Stepwise mutation of a minibinder against a PadR domain-containing protein

The target was the transcription regulator PadR N-terminal domain-containing protein from Actinomycetes.

Target sequence: MAANANGPKGTPQTVAVLRALLDSSTGEMYGTEICAAAGLASGTIHPILARLEGLGWLDSRWEDINPQERGRPRRRYYSLSTQGAESARVLVEQADERRARLQAMRPGLAGGAI

Starting binder sequence: MKKKLSNKERAKKLKEMFEKIKKEYFGGGDGNPYVKKYKKIKKEMVEYAKTHSAEEVFKKLDKKLNKAIPDSFSMLTEMYKVLNQ

Modelled complex:
Amino acid sequence: MAANANGPKGTPQTVAVLRALLDSSTGEMYGTEICAAAGLASGTIHPILARLEGLGWLDSRWEDINPQERGRPRRRYYSLSTQGAESARVLVEQADERRARLQAMRPGLAGGAI
Amino acid sequence: MKKKLSNKERAKKLKEMFEKIKKEYFGGGDGNPYVKKYKKIKKEMVEYAKTHSAEEVFKKLDKKLNKAIPDSFSMLTEMYKVLNQ
């Protein structure tokens, strides 16, 4: 399968990052926004972003500000590339199917809604 | 014996990345109020890198930059790439 040959692993952390980007209302996010949406610490996300960007799944841009006037560094914003969005949907879907399969195997443990 | 990137060589690459980030994130000049803290961290961390692993260096960088410099996330991602290449 093409997605398994060259894609990142569908670890829960990677899926959370991709889901956050897929759900983004503006289409792009600064790293701390990704951390908040994914429920992950900033230290966990750096390897994930570096890998996804290296695979061509992410595009990024620098904020258009003058750092000296604003008194802070420029932020880098991330978005899914066209390839990345298509691939991310597949990877997230596979993870959701795997999760659903596991819940079906253990309905009393996973599905108890009391 | 095959040559591998030593801690000293990694420290040099980290130093070069600190200089590149200074240009990209602070605009190259010294007018940004956080440049002094940034330069101090560079000196400390380049020295630390000569005797510590990439993992140890990044953990300390993450802590120091997040504490001292607002919006440090993006520069930490770039430093992660350098330390793990």

All structures and binding effects were computed rather than measured, and may be mistaken.

(1) With N32M, the binder's affinity for the target was predicted to rise sharply, and this variant became the baseline. Asn32, in a binder loop, had hydrogen-bonded to the backbone of target Pro67. Methionine instead lay against target Pro67, Gln68 and Arg72. Its long, flexible, nonpolar side chain probably suited the proline ring and the aliphatic parts of the other two residues better than a short amide did.

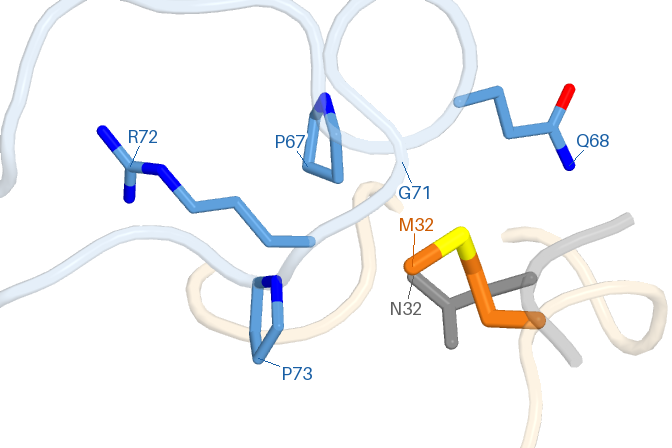
N32M near target Pro67, Gln68 and Arg72, with the old side chain in gray, the new one in orange and target residues in blue. Throughout, dashed lines are the polar contacts of just the one model drawn; only those that persist from model to model count as bonds in the text.

(2) F58Y was judged a heavy loser for predicted binding and was discarded. Both phenylalanine and tyrosine at this helix 3 position rested against target His46, but in the variant, binder Tyr80 lost its contact with that histidine. The added hydroxyl may have disturbed the packing around His46, although so small a rearrangement hardly explained the size of the loss.

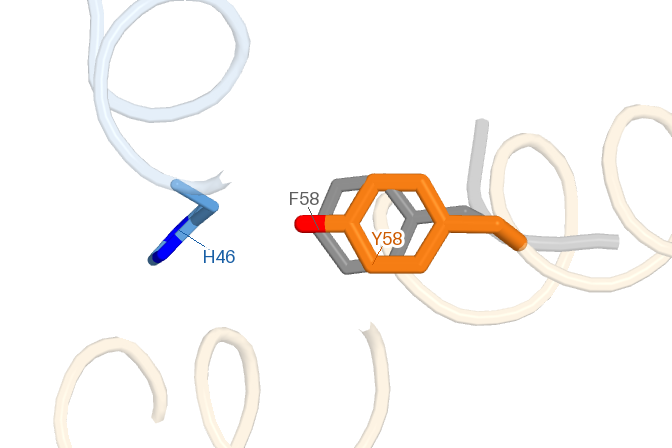
F58Y beside target His46.

(3) For the Y80M variant, predicted binding deteriorated severely, and the baseline was kept. Tyr80, on binder helix 4, had covered target His46, Pro47 and Ala50. The variant could not be placed reliably on the target, leaving its contacts unknown. A broad, rigid ring plausibly fitted this helical surface in a way that methionine could not.

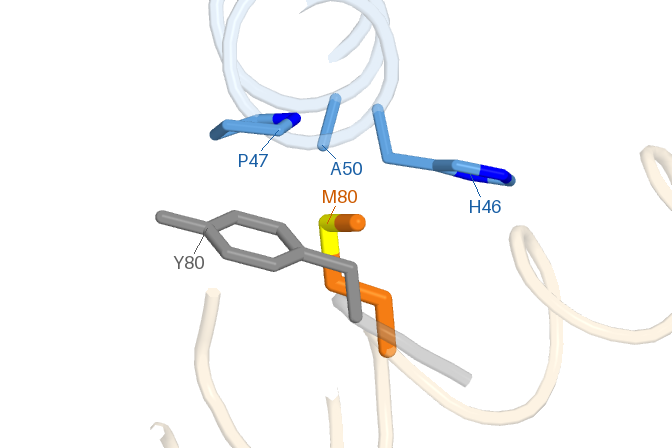
Y80M with target His46, Pro47 and Ala50.

(4) The M75L variant was expected to bind about as well as the baseline and was not adopted. Met75, on binder helix 4, had only grazed target Trp62. Leucine made no persistent target contact, while binder Ile21 came to touch Trp62. Neither hydrophobic side chain at position 75 appeared to contribute much.

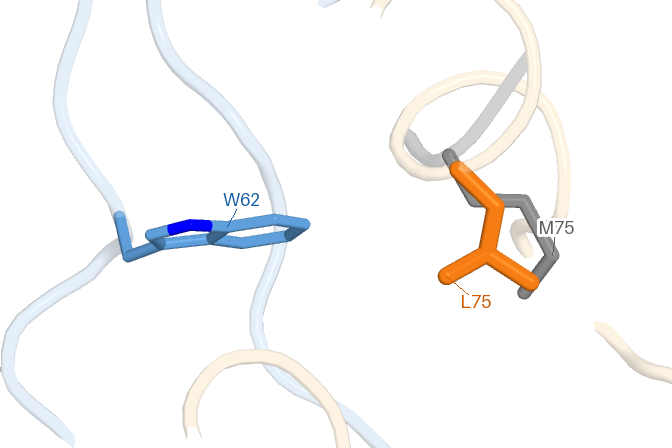
M75L near target Trp62.

(5) E24L+S74I was predicted to impair binding greatly and was rejected. On binder helix 1, Leu24 preserved the glutamate's contact with target Trp62 and its backbone hydrogen bond to target Arg74. On helix 4, Ile74 still met target Trp62, Arg75 and Arg76, but lacked the serine's hydrogen bond to the Arg76 backbone. Branched bulk at 74 or the loss of negative charge near the target's arginines could have been responsible; this step did not separate them.

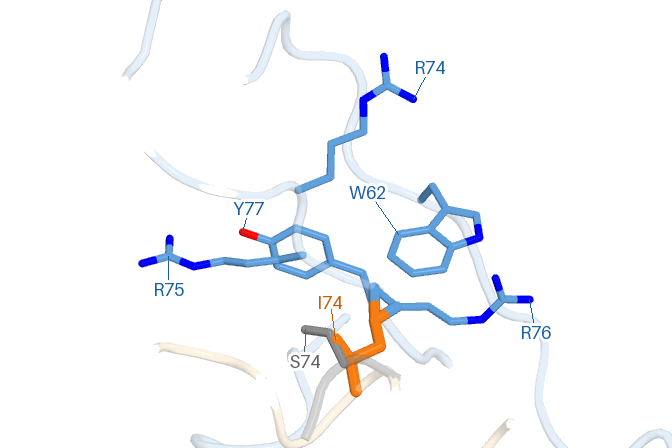
S74I among target Trp62, Arg75 and Arg76.

(6) With L76R, affinity was expected to fall, so leucine was retained. Arginine at this helix 4 position kept the leucine's contact with target His46 and added a hydrogen bond to target Ser42. His46 gained a hydrogen bond with binder Asp62 but lost the one with the backbone of binder Thr77. The new polar contacts apparently did not offset this rearrangement or the cost of partly burying a charge.

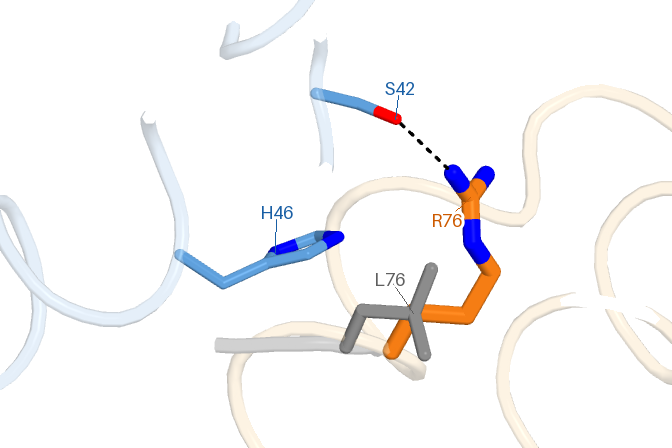
L76R beside target Ser42 and His46.

(7) F73Q was judged a winner for predicted binding and joined N32M in the baseline. Phe73, on binder helix 4, had contacted target Gly31, Cys35, Ser42, Ile45 and His46. Glutamine stayed against Gly31 and hydrogen-bonded to His46, suggesting that this partly polar site rewarded a well-placed amide over wider nonpolar coverage. Elsewhere, binder Phe26 and Tyr34 gained contacts with target Pro73 and Arg72, respectively, while binder Ser74 lost its hydrogen bond to the target backbone.

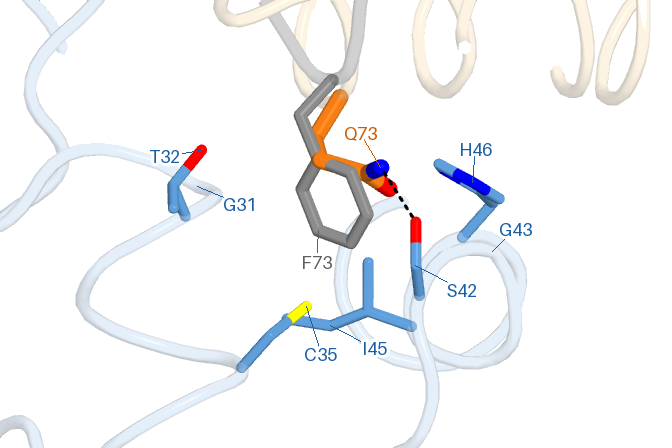
F73Q among target Gly31, Cys35, Ser42, Ile45 and His46.

(8) For the G27Q+P70I variant, modelled binding deteriorated, and neither loop mutation was kept. Binder Gly27 had only brushed the target, whereas glutamine lay against target Pro67 and Arg74 and hydrogen-bonded to the latter. Binder Ile70 touched target Pro73, as the proline had. Binder Glu24 exchanged its backbone hydrogen bond to target Arg74 for a salt bridge. Replacing either glycine or proline may have compromised loop shape despite the added contacts.

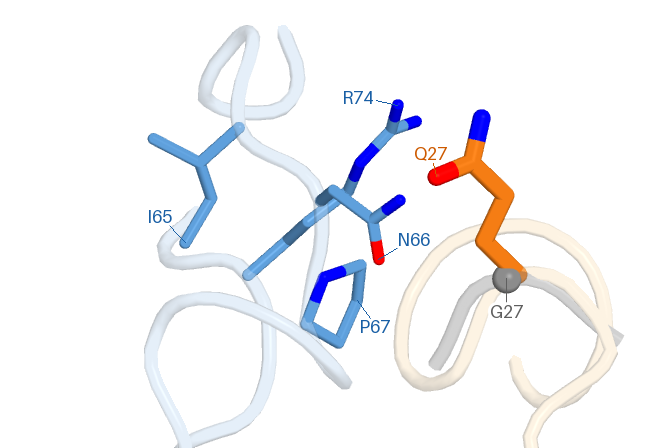
G27Q near target Pro67 and Arg74.

(9) The G27S+Q73E variant was predicted to bind far less avidly than the baseline and was dropped. Binder Ser27 reached target Pro67 and hydrogen-bonded to target Arg74. Binder Glu73 lay against target Gly31 and His46, with a hydrogen bond to target Thr32 and a backbone one to His46. These contacts did not explain the loss. Desolvating a carboxylate in place of a neutral amide may have been costly, as may removing the loop glycine.

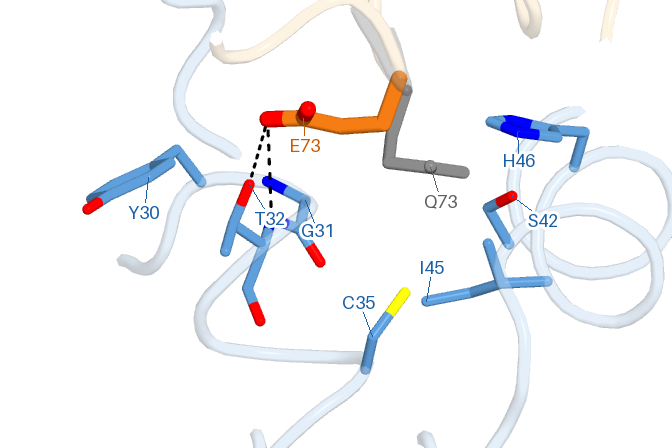
Q73E among target Gly31, Thr32 and His46.

(10) S74A+E78Y impaired predicted binding and was not carried forward. Binder Ser74 had touched target Arg76 and Tyr78, whereas alanine touched target Trp62, Arg75 and Arg76. Further along helix 4, the salt bridge from binder Glu78 to target Arg76 gave way to packing and a hydrogen bond from the new tyrosine. Loss of the serine hydroxyl or replacement of the acid by a bulky ring could each have contributed.

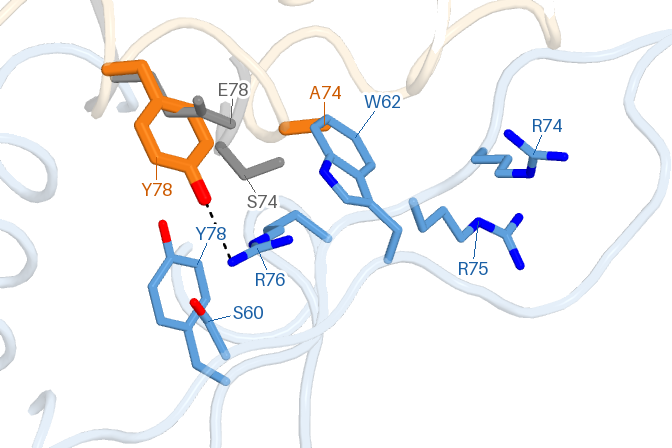
S74A+E78Y with target Trp62, Arg75, Arg76 and Tyr78.

(11) With S74W, affinity was predicted to fall, and serine was retained. The indole lay against target Trp62 and Arg76 but did not keep the serine's contact with target Tyr78. Binder Glu24, Tyr25 and Met75 lost contacts with target Trp62, Arg76 and Pro73, respectively. Although other contacts formed, the large ring seemed to displace its neighbours at a site better matched to serine.

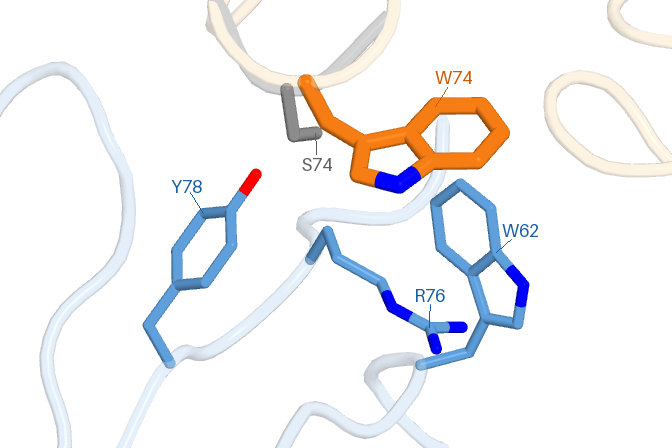
S74W beside target Trp62, Arg76 and Tyr78.

(12) G27A was rated a loser for predicted binding and was set aside. Alanine touched target Pro67, but the backbones of binder Glu24 and Tyr25 lost their hydrogen bonds to target Arg74. Since a lone methyl group was unfavourable, the binder loop probably needed the conformational freedom or small size of glycine. This could also have contributed to the losses in steps 8 and 9.

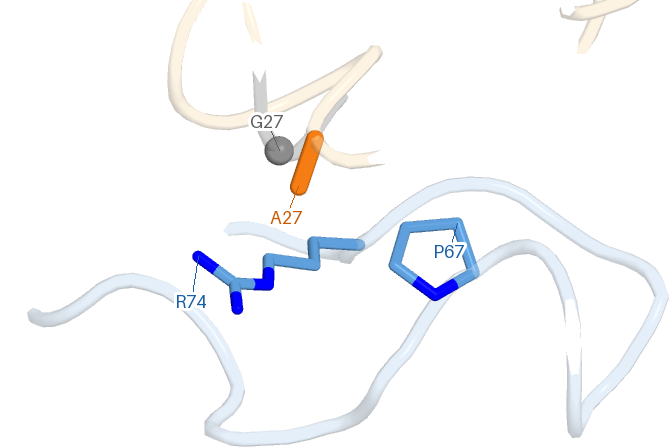
G27A near target Pro67 and Arg74.

(13) For the E78Q+Y80F variant, predicted binding persisted essentially unchanged, and the baseline stood. Binder Gln78 rested against target Arg76 without the former salt bridge. Binder Phe80 still covered target Pro47 and Ala50, though no longer His46. Unless the mutations offset each other, neither the charge at 78 nor the hydroxyl at 80 was essential.

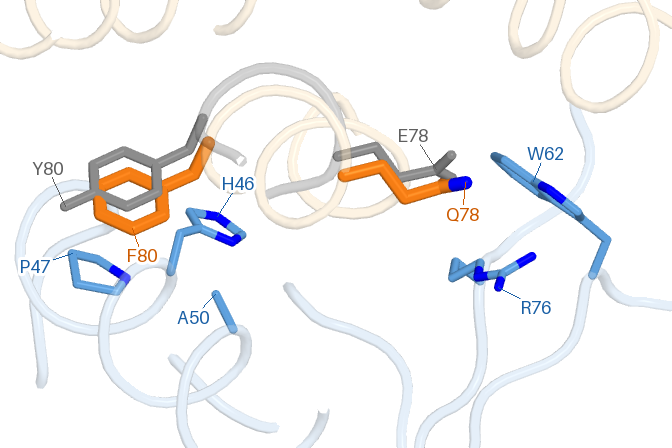
E78Q+Y80F with target His46, Pro47, Ala50 and Arg76.

(14) The T77I variant was expected to bind less avidly than the baseline and was rejected. Thr77, on binder helix 4, had hydrogen-bonded to target His46 through both backbone and side chain while touching target Leu49 and Ala50. Isoleucine contacted these residues and target Tyr78, but formed neither hydrogen bond. Extra nonpolar surface seemed a poor substitute for polar pairing with the histidine.

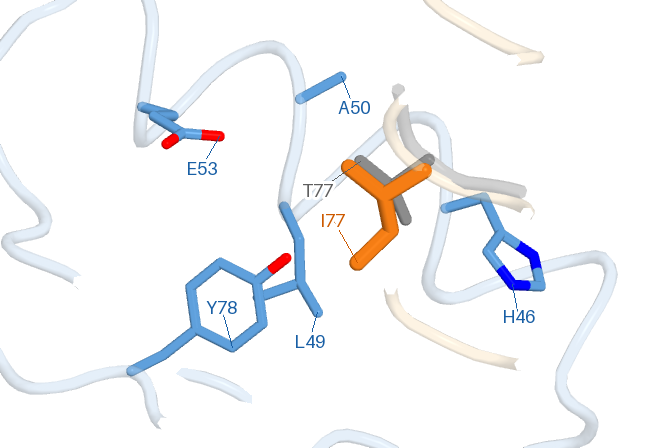
T77I among target His46, Leu49, Ala50 and Tyr78.

(15) G29T+Y80A was predicted to impair binding severely and was discarded. In the binder loop, Thr29 settled against target Gln68, which glycine had only skimmed. Binder Ala80, however, scarcely reached target His46, Pro47 and Ala50. Loss of the aromatic ring was a plausible cause in light of steps 3 and 13, although an effect of G29T could not be excluded.

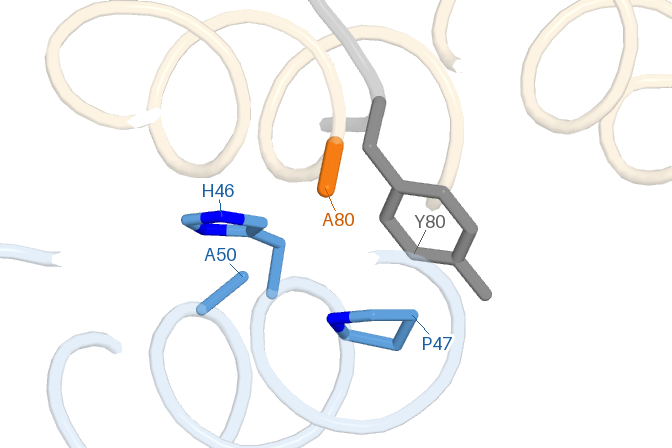
Y80A with target His46, Pro47 and Ala50.

(16) With I21A+E78D, affinity was expected to rise, and both mutations entered the baseline. Position 21, on binder helix 1, had no persistent target contact before or after. The shorter Asp78 kept the salt bridge to target Arg76, although it lay near the like charge of target Glu53. Binder Glu24 gained a salt bridge to target Arg74, and binder Gln73 a hydrogen bond to target Thr32. The smaller side chains may have let the binder settle differently, but neither could be credited alone.

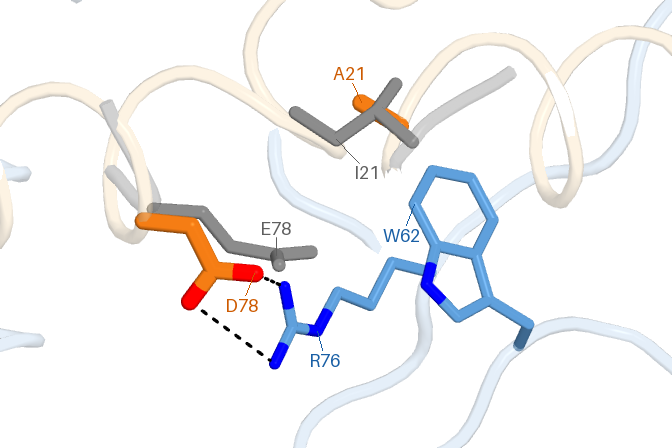
I21A+E78D near target Trp62 and Arg76.

(17) F58T+Q73H was judged a heavy loser for predicted binding and was not adopted. Binder Thr58 lost the phenylalanine's contact with target His46. Binder His73 lay against target Gly31, Ile45 and His46, and hydrogen-bonded to target Ser42 instead of Thr32. The backbone hydrogen bond from binder Thr77 to His46 also disappeared. Either mutation could have loosened the arrangement around the target histidine.

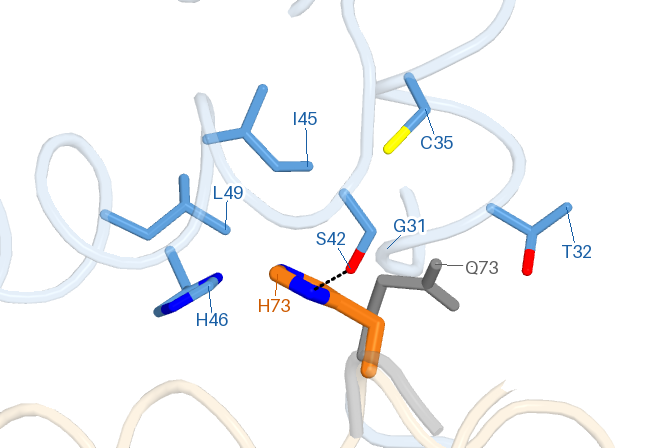
Q73H among target Gly31, Thr32, Ser42, Ile45 and His46.

The best design overall was that of step 16, which carried I21A+N32M+F73Q+E78D. It had a confidently modelled interface and was predicted to bind far better than the starting design.

Final binder sequence: MKKKLSNKERAKKLKEMFEKAKKEYFGGGDGMPYVKKYKKIKKEMVEYAKTHSAEEVFKKLDKKLNKAIPDSQSMLTDMYKVLNQ

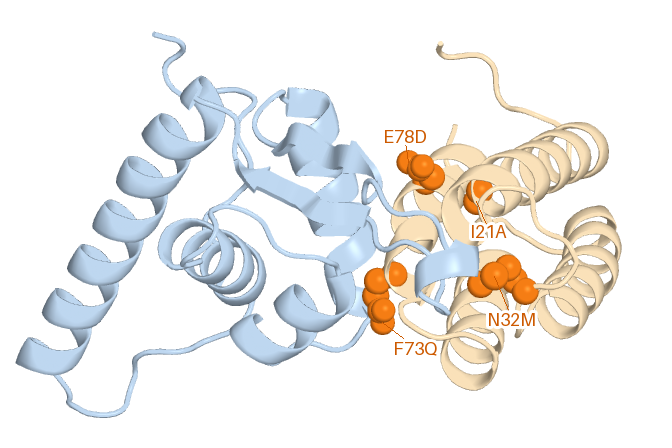
The final complex, with the target in pale blue, the binder in pale orange and side chains that differ from the start as orange spheres.

Taken together, the predictions favoured a binder that surrounded target His46 with both packing and hydrogen bonds. On the binder, this meant phenylalanine at 58, leucine at 76, threonine at 77 and an aromatic ring at 80 lying over target Pro47 and Ala50. A neutral amide was preferred at 73, beside target Gly31 and Thr32. At the target's proline- and arginine-rich stretch, the predictions favoured flexible, nonpolar methionine at binder position 32, serine at 74, and glycine at 27, which appeared to support the backbone hydrogen bonds from binder Glu24 and Tyr25 to target Arg74. Aspartate at 78, facing target Arg76, was favoured in combination with alanine at 21. Binder Asp71 and Lys81 formed salt bridges with target Arg75 and Glu53, respectively, but their importance was not tested.

The predictions disfavoured removing the ring at 80, replacing Gly27 or Ser74, adding a hydroxyl at 58, and placing arginine at 76 or isoleucine at 77. Glutamate and histidine at 73 also fared badly, though each was tried only alongside another mutation. New contacts were no guarantee of better predicted binding, particularly when they came at the expense of existing interactions with target His46 or Arg74.